The surface this antibody covers lies on a CUB domain of human ADAMTS13, the protease that cleaves von Willebrand factor. It is a patch of beta strands and neighbouring loops, where aromatic rings sit among glycines, prolines and polar side chains.

The target sequence is: CDMQLFGPWGEIVSPSLSPATSNAGGCRLFINVAPHARIAIHALATNMGAGTEGANASYILIRDTHSLRTTAFHGQQVLYWESESSQAEMEFSEGFLKAQASLRGQYWTLQSWVPEMQDPQSWKGKEGT

The starting binder is an antibody Fv, with a heavy and a light chain: VH: QVQLQESGPGLVKPSETLSLTCTVSGFSISDNLRHWVRQAPGKGLEWLGVIFALGITYYNTPFTSRLTISVDTSKNQFSLKLSSVTAADTAVYYCARQGDDYFQHWGQGTLVTVSS VL: EIVLTQSPDFQSVTPKEKVTITCRASQSVNNVLHWYQQKPDQSPKLLIKHASDLDSGIPSRFSGSGSGTDFTLTINSLEAEDAATYYCQQFYTTPLTFGQGTKLEIK

The two are predicted to dock like this:
């Protein structure tokens, strides 16, 4: 159960439990923005359940697929997260689906993550401009 | 049922400010991305800008100095103000709700004429 | 800014014919290209999302294809109610842009 979102901003709605999703062991949502841009996510997680250990744990992981930085979210909350690169992955655990938890929110594009030059000598005339 | 309805003056004088309001129903304004799009008579569609629940806005490049989009969550409305208008701003103005990454719902449109 | 160029600008067509409209992007938009139909004095209506996915309630005579820079909208058996202007629109990067439109009229 893998899903894709494209565009410089959009609505995020978590998957729900169905015959298609019940066999996947979880679902992933990829958020894609234009090259050299970054992603901001602001969302509300509800009905996360009490959470249990192991395969029934209800959580959301948000990961920058380039840097691999990963943040876990448990329980009901308003979450805010920023990527370093142009693609983020949201993982909804099997326990999230079974608890009939929900995530609803928005993503949008932030400025480039490389505001300063990484190699000033390679930029023609950059010193002074 | 999701519905959007534009309202505002149909005639605006040159150099003044065009001001429109979009009233929405069937969804909470705070949960959705809201856009303004316009269409000059006999011409194509032109995206103007978007506003988020947090008040973040993005405007199309020609309008960055003249356009303001705002939201009033208590009235379930969002608004457009375009300053220093000319005859080139004569158009049908649409408000639209974004689905995933497309314009899912559109208002009926309102014609604004810029004339002396 | 990504420029979308549609072809043709205008076409007069006979009912039951197959109609093909193209949209070319000045740079890749992956599959984030949508098609809208606008009848006279009406607001636009979403037809096809992500190049090829028909929106709910759209007749199966409409289809879309393409990715990257070259996209096609096809009406396999034109009906009189399909007389309208068709727009492609990219939602890949800001600013969001539309094609100039293709007007279909019935002969």
């Amino acid at each position: 159960c893998d899903m894709q979102l494209f565009g410089p901003w959009g609505e995020i709605v978590s998957p729900s439990l169905s015959p298609a999703t019940s066999n996947a062991g979880g679902c992933r949502l990829f958020i894609n923005v234009a090259p050299h841009a970054r992603i901001a996510i602001h969302a509300l997680a509800t009905n996360m359940g009490a959470g249990t250990e192991g395969a029934n744990a209800s959580y959301i992981l948000i990961r920058d697929t380039h840097s691999l930085r990963t943040t876990a979210f448990h329980g009901q909350q308003v979450l805010y997260w920023e990527s370093e690169s142009s693609q983020a992955e949201m993982e909804f655990s099997e326990g999230f689906l079974k608890a009939q938890a929900s995530l609803r929110g928005q993503y949008w594009t932030l400025q480039s993550w490389v505001p300063e030059m990484q190699d000033p000598q390679s930029w023609k005339g950059k010193e002074g401009t | 049922q999701v519905q959007l309805q534009e309202s505002g003056p149909g005639l605006v004088k040159p150099s003044e400010t065009l001001s429109l309001t979009c009233t929405v129903s069937g969804f909470s304004i705070s949960d959705n991305l809201r856009h303004w799009v316009r269409q000059a008579p006999g011409k194509g569609l032109e995206w103007l800008g978007v506003i988020f629940a947090l008040g973040i806005t993005y405007y199309n490049t020609p309008f960055t100095s003249r356009l303001t989009i705002s939201v009033d969550t208590s009235k379930n409305q969002f608004s457009l103000k375009l300053s220093s208008v000319t005859a080139a701003d004569t158009a049908v103005y649409y408000c639209a709700r974004q689905g995933d990454d497309y314009f899912q719902h559109w208002g009926q449109g309102t014609l604004v004429t810029v004339s002396s | 800014e990504i420029v979308l160029t549609q072809s043709p600008d205008f076409q007069s067509v006979t009912p039951k014919e197959k109609v093909t409209i193209t949209c070319r992007a000045s740079q890749s938009v992956n599959n984030v290209l949508h098609w809208y139909q606008q009848k006279p004095d009406q607001s636009p209506k979403l037809l096809i999302k992500h190049a090829s996915d028909l929106d709910s309630g759209i007749p199966s005579r409409f289809s879309g294809s393409g990715s990257g820079t070259d996209f096609t909208l096809t009406i396999n058996s034109l009906e009189a109610e399909d007389a309208a202007t068709y727009y492609c629109q990219q939602f890949y990067t800001t600013p969001l842009t539309f094609g100039q439109g293709t007007k279909l009229e019935i002969k």

Residues are numbered sequentially along each chain, not by an antibody scheme. On the target, the strands contribute Phe6, Trp9, Gly10, Glu11, Gln106 and Trp108, among others, while Pro8 and Ala34 lie in loops.

Every structure and outcome here comes from a computer prediction, and none from a laboratory measurement. Each mutant carries one or more swaps and is compared with the parent, meaning the best design so far. The starting design has no reliably predicted position on the target.

Q: What happens when heavy Gln98, in CDR-H3, goes to Trp?

A: The swap is predicted to be harmful, though with some doubt. It replaces a flexible polar amide with a bulky ring. Neither version settles convincingly on the target, so there are no trustworthy contacts to explain the result, and the parent stays.

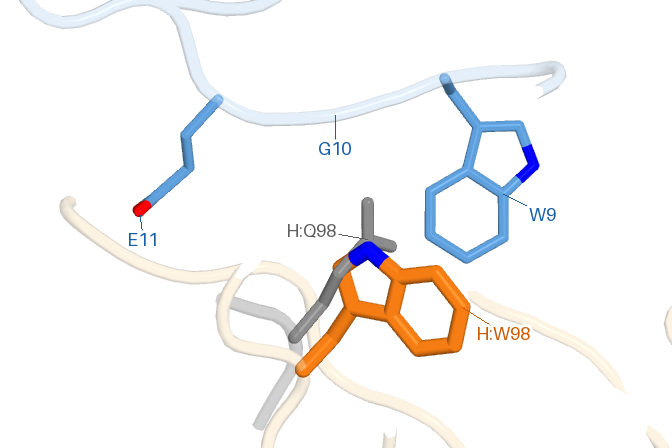
Heavy Gln98 to Trp, with the old side chain in gray, the new one in orange, and target Trp9, Gly10 and Glu11 in blue. Here and below, any dashes link polar atoms that lie close in one sampled model; only those that persist from model to model count as bonds in the text.

Q: How does heavy Asp31 to His, in CDR-H1, fare?

A: It is predicted to be deleterious and is dropped. A small acid becomes a larger, mostly uncharged ring, but with the binder's placement still uncertain, the cause is unclear.

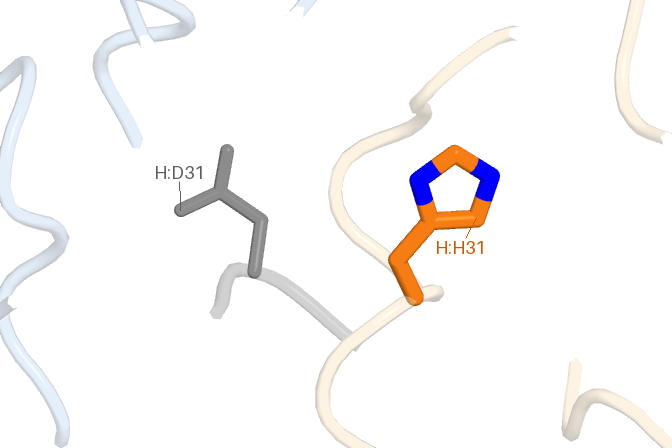
Heavy Asp31 to His, with the old binder laid onto the new pose and no target residue near enough to draw.

Q: What about heavy Asp31 to Thr together with heavy Arg97 to Leu?

A: The pair is predicted to be harmful. It removes a negative charge from CDR-H1 and a positive one from CDR-H3. No dependable pose emerges, and the two effects cannot be separated. Neither swap is kept.

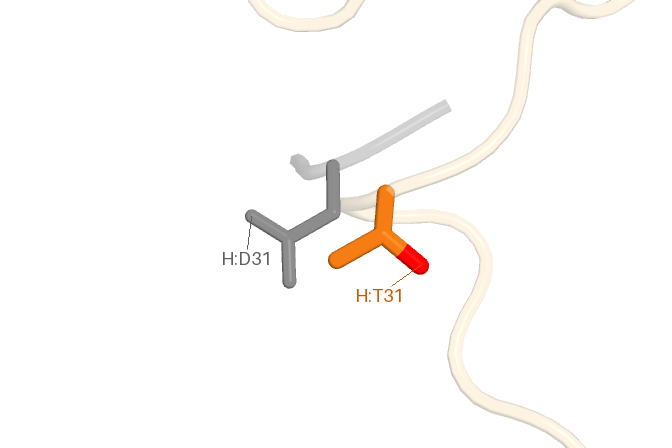
Heavy Asp31 to Thr, with no target residue close enough to show.

Q: What does heavy Leu54 to Asp do in CDR-H2?

A: This swap is predicted to be deleterious, so the leucine stays. A carboxylate is generally costlier to bury than a greasy side chain, but without a settled pose for either design, that explanation is only a guess.

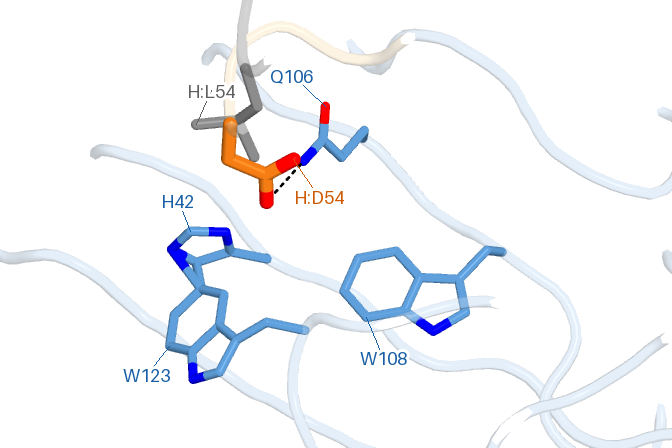
Heavy Leu54 to Asp, shown with target His42, Gln106, Trp108 and Trp123.

Q: How about two CDR-H2 swaps, heavy Phe52 to Leu and heavy Tyr58 to Leu?

A: Together they are predicted to be harmful, and the mutant is set aside. Both aromatic rings give way to smaller, branched side chains. The docking remains uncertain, and nothing here shows which swap is responsible.

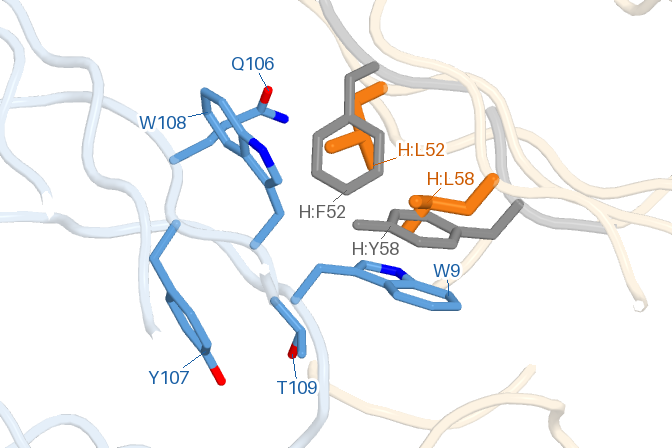
Heavy Phe52 to Leu and heavy Tyr58 to Leu, with target residues including Trp9, Gln106 and Trp108.

Q: And heavy Tyr58 to Phe on its own?

A: This swap is predicted to be beneficial, and the mutant becomes the parent. The binder now takes a well-defined position, with heavy Phe58 of CDR-H2 resting against target Trp9 and Trp108. Only a hydroxyl has gone, which suggests that these tryptophans suit a plain hydrophobic ring better than one with a polar tip.

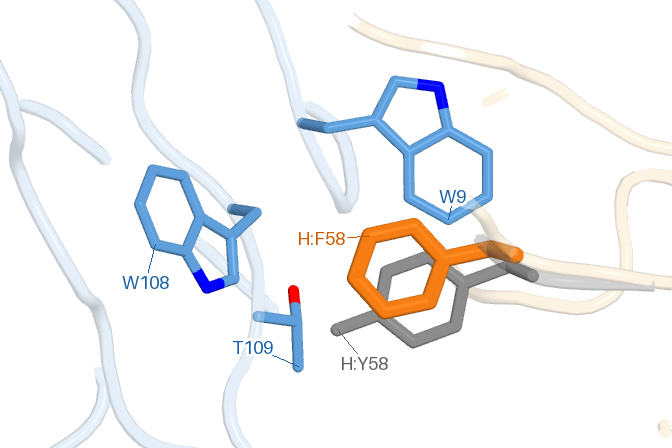
Heavy Tyr58 to Phe, beside target Trp9, Trp108 and Thr109.

Q: What comes of heavy Val50 to Phe in CDR-H2, plus light Phe91 to Trp in CDR-L3?

A: The combination is predicted to be very harmful and is discarded. In the parent, heavy Val50 lies against target Trp9, and light Phe91 against target Pro8 and Trp9. With both enlarged, the binder loses its reliable pose. Crowding around that tryptophan is a plausible cause, though either swap could be to blame.

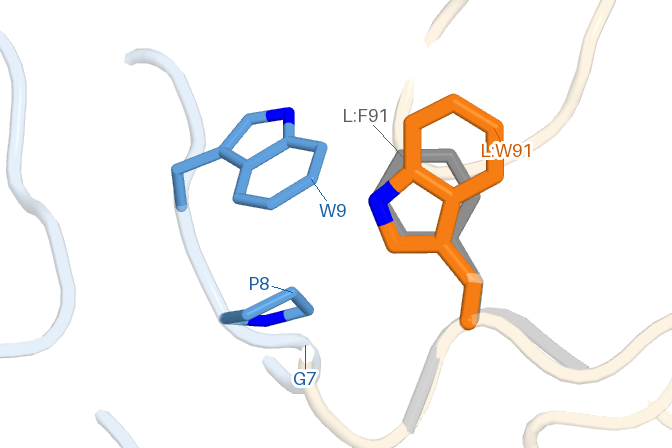
Light Phe91 to Trp, with target Gly7, Pro8 and Trp9.

Q: What if heavy Phe52 to Leu is paired with light Asn30 to Trp, in CDR-L1?

A: This pairing is predicted to be strongly beneficial, and both swaps pass into the new parent. Light Asn30 only grazes target Phe6, whereas the tryptophan packs against it, presumably helped by its broad aromatic face. Heavy Leu52 keeps the phenylalanine's contacts with target Trp9, Gln106 and Trp108, and next door the backbone of heavy Ala53 gains a hydrogen bond to target Gln106. Neither swap is tested alone, so the credit belongs to the pair.

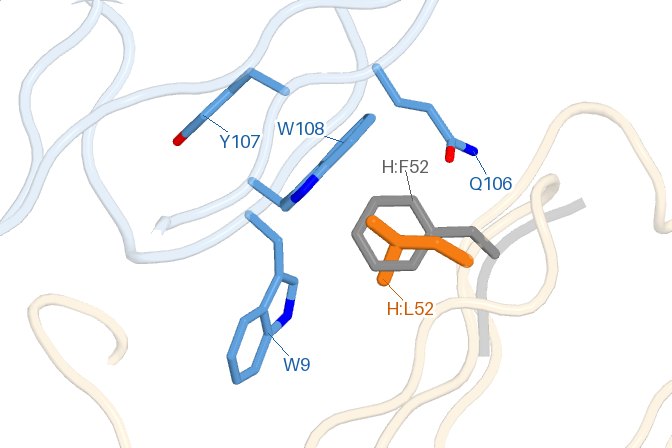
Heavy Phe52 to Leu, among target Trp9, Gln106, Tyr107 and Trp108.

Q: How does the design respond to heavy Leu33 to Trp, in CDR-H1?

A: The swap is predicted to be strongly deleterious, so the parent stands. The leucine sits against target Gly10, Glu11 and Gln106. The tryptophan trades Gln106 for target Trp9, the pose shifts, and heavy Ala53 loses its hydrogen bond. CDR-H2 picks up contacts with target Met117 and Gln118, but they evidently do not compensate. The large ring probably cannot fit without displacing the binder.

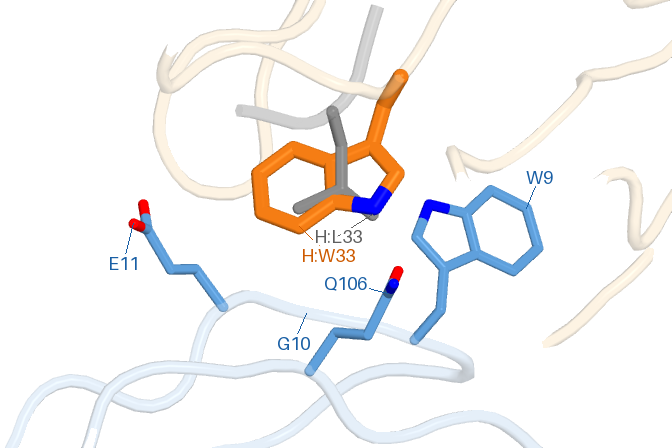
Heavy Leu33 to Trp, with target Trp9, Gly10, Glu11 and Gln106.

Q: What is the effect of heavy Ile56 to Arg in CDR-H2, with light Thr94 to Asp in CDR-L3?

A: The two are predicted to be slightly helpful, and this mutant takes over as parent. Each position keeps its partners: heavy Arg56 lies on target Trp108, and light Asp94 on target Pro8 and Trp9. Elsewhere, heavy Leu52 loses touch with target Trp9, heavy Leu54 leaves target Trp108, and heavy Gln98 gives up a hydrogen bond to Trp9. Arginine can interact favorably with an aromatic ring, but the contacts do not really explain the small gain.

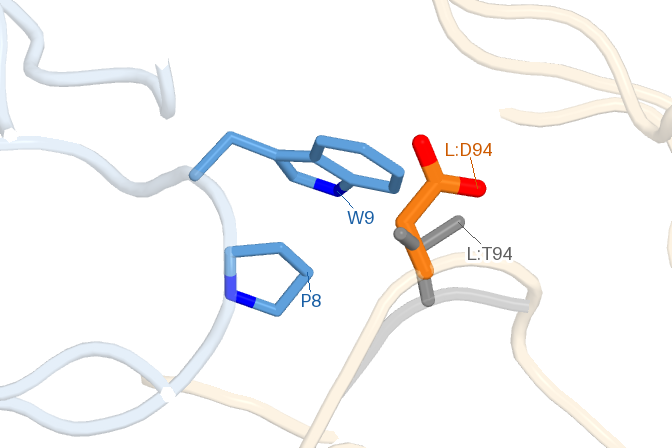
Light Thr94 to Asp, next to target Pro8 and Trp9.

Q: What follows from heavy Leu33 to Phe combined with light Phe91 to Gly?

A: These swaps are predicted to be very harmful, and neither is carried forward. Heavy Phe33 keeps the leucine's contacts in the current parent with target Trp9, Gly10 and Gln106, but not Glu11. Where light Phe91 presses on target Pro8, glycine merely brushes Phe6, Gly7 and Pro8. Some contacts form elsewhere, but hydrogen bonds vanish between heavy Ala53 and target Gln106, and between heavy Gln98 and the backbone of target Trp9. Added bulk at one site and a gap at the other may both contribute.

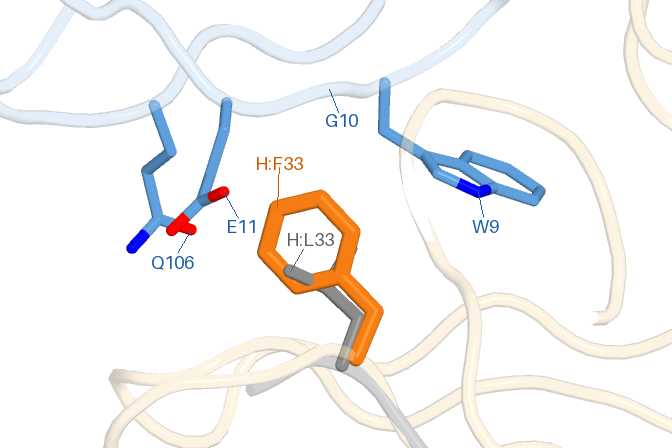
Heavy Leu33 to Phe, with the old binder laid onto the new pose and target Trp9, Gly10, Glu11 and Gln106 drawn.

Q: What if heavy Leu33 to Phe comes instead with light Thr93 to Asp, in CDR-L3?

A: This pair is predicted to be mildly deleterious, leaving the parent in place. Light Thr93 hardly reaches target Pro8 and Ala34, while the aspartate packs against target Ala34 and His36 and hydrogen bonds to the histidine. However, heavy Phe33 again misses target Glu11, heavy Ala53 again loses its hydrogen bond, and heavy Leu52 exchanges target Gln106 and Trp108 for Trp9. That bond disappears in every mutant with a ring at heavy position 33, suggesting that bulk there disturbs CDR-H2.

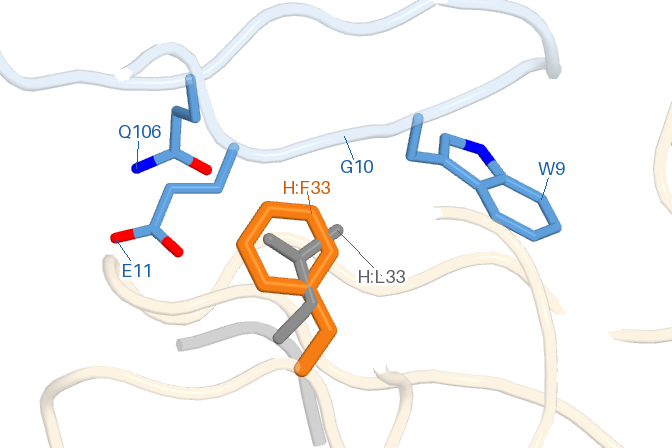
Heavy Leu33 to Phe, alongside target Trp9, Gly10, Glu11 and Gln106.

Q: What does light Phe91 to Gly do by itself?

A: Alone, it is predicted to be harmful, and the phenylalanine is retained. Firm contact with target Pro8 dwindles to a light touch. Heavy Leu33 and His35 both lose target Trp9, and heavy Leu33 also loses target Gln106. Heavy Ser30 gains a hydrogen bond to target Arg104, but heavy Asp31 ends up near the similarly charged target Glu11. The ring seems to help seat the heavy chain as well as its own loop.

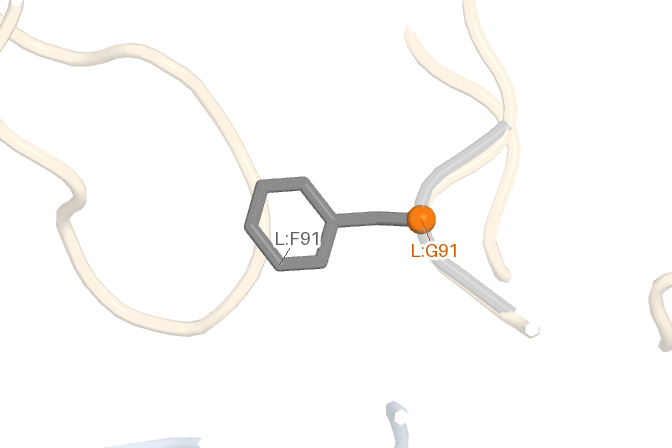
Light Phe91 to Gly, with the old binder overlaid on the new pose and no target residue within drawing range.

Q: How does heavy Asp31 to Asn turn out?

A: It is predicted to be neutral, so the parent is unchanged. Acid and amide alike only skim target Glu11 and Arg104, which may be why removing the charge matters little. Small changes elsewhere, including a new hydrogen bond from heavy Arg56 to target Thr129 and lost contact between heavy Leu33 and target Gln106, bring no clear net effect.

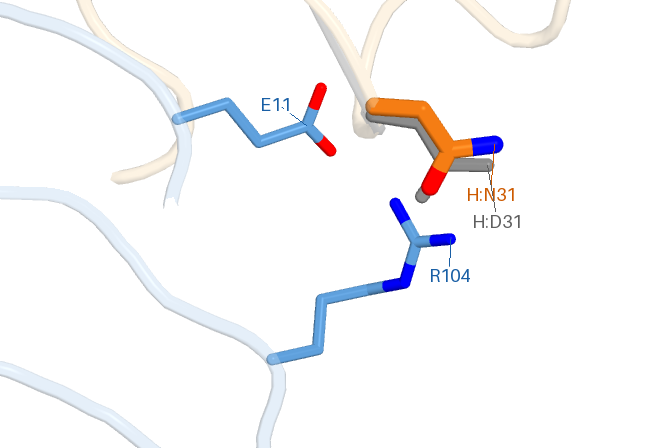
Heavy Asp31 to Asn, with the old binder overlaid on the new pose, near target Glu11 and Arg104.

The best design overall carries heavy Phe52 to Leu, Ile56 to Arg and Tyr58 to Phe, plus light Asn30 to Trp and Thr94 to Asp. It is predicted to be far better than the start, with a confidently modelled interface.

Its sequence is: VH: QVQLQESGPGLVKPSETLSLTCTVSGFSISDNLRHWVRQAPGKGLEWLGVILALGRTFYNTPFTSRLTISVDTSKNQFSLKLSSVTAADTAVYYCARQGDDYFQHWGQGTLVTVSS VL: EIVLTQSPDFQSVTPKEKVTITCRASQSVWNVLHWYQQKPDQSPKLLIKHASDLDSGIPSRFSGSGSGTDFTLTINSLEAEDAATYYCQQFYTDPLTFGQGTKLEIK

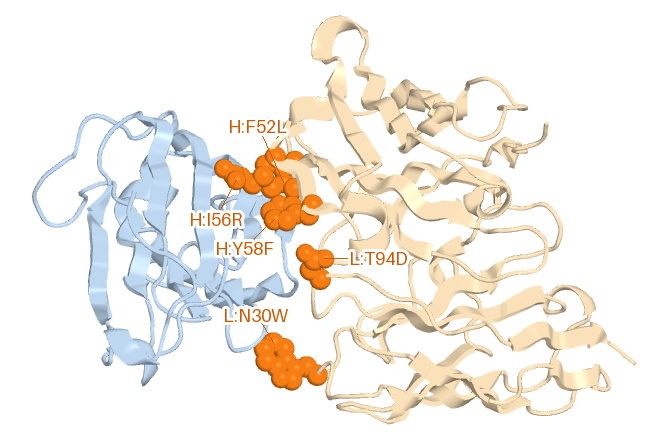
The whole final complex, with the target in pale blue, the binder in pale orange and side chains that differ from the start as orange spheres.

So what does this target want? The predictions favor a snug, largely hydrophobic fit around target Pro8, Trp9 and Trp108. Heavy Leu33, His35, Trp47, Val50 and Phe58 gather around Trp9 with light Asp94 and Leu96, while heavy Gln98 hydrogen bonds to its backbone. Single swaps give the clearest preferences: a ring without a hydroxyl at heavy position 58, a medium aliphatic side chain at heavy position 33, and a phenyl ring at light position 91 to cover target Pro8.

Other preferences rest on paired swaps. A broad aromatic at light position 30, over target Phe6, is strongly favored together with leucine at heavy position 52. Heavy Arg56 and light Asp94 jointly add a little.

The predictions argue against rings at heavy position 33, against glycine at light position 91, and against enlarging heavy Val50 and light Phe91 together. They also favor preserving the hydrogen bond from the heavy Ala53 backbone to target Gln106, since every mutant that loses it fares worse, even with new contacts elsewhere.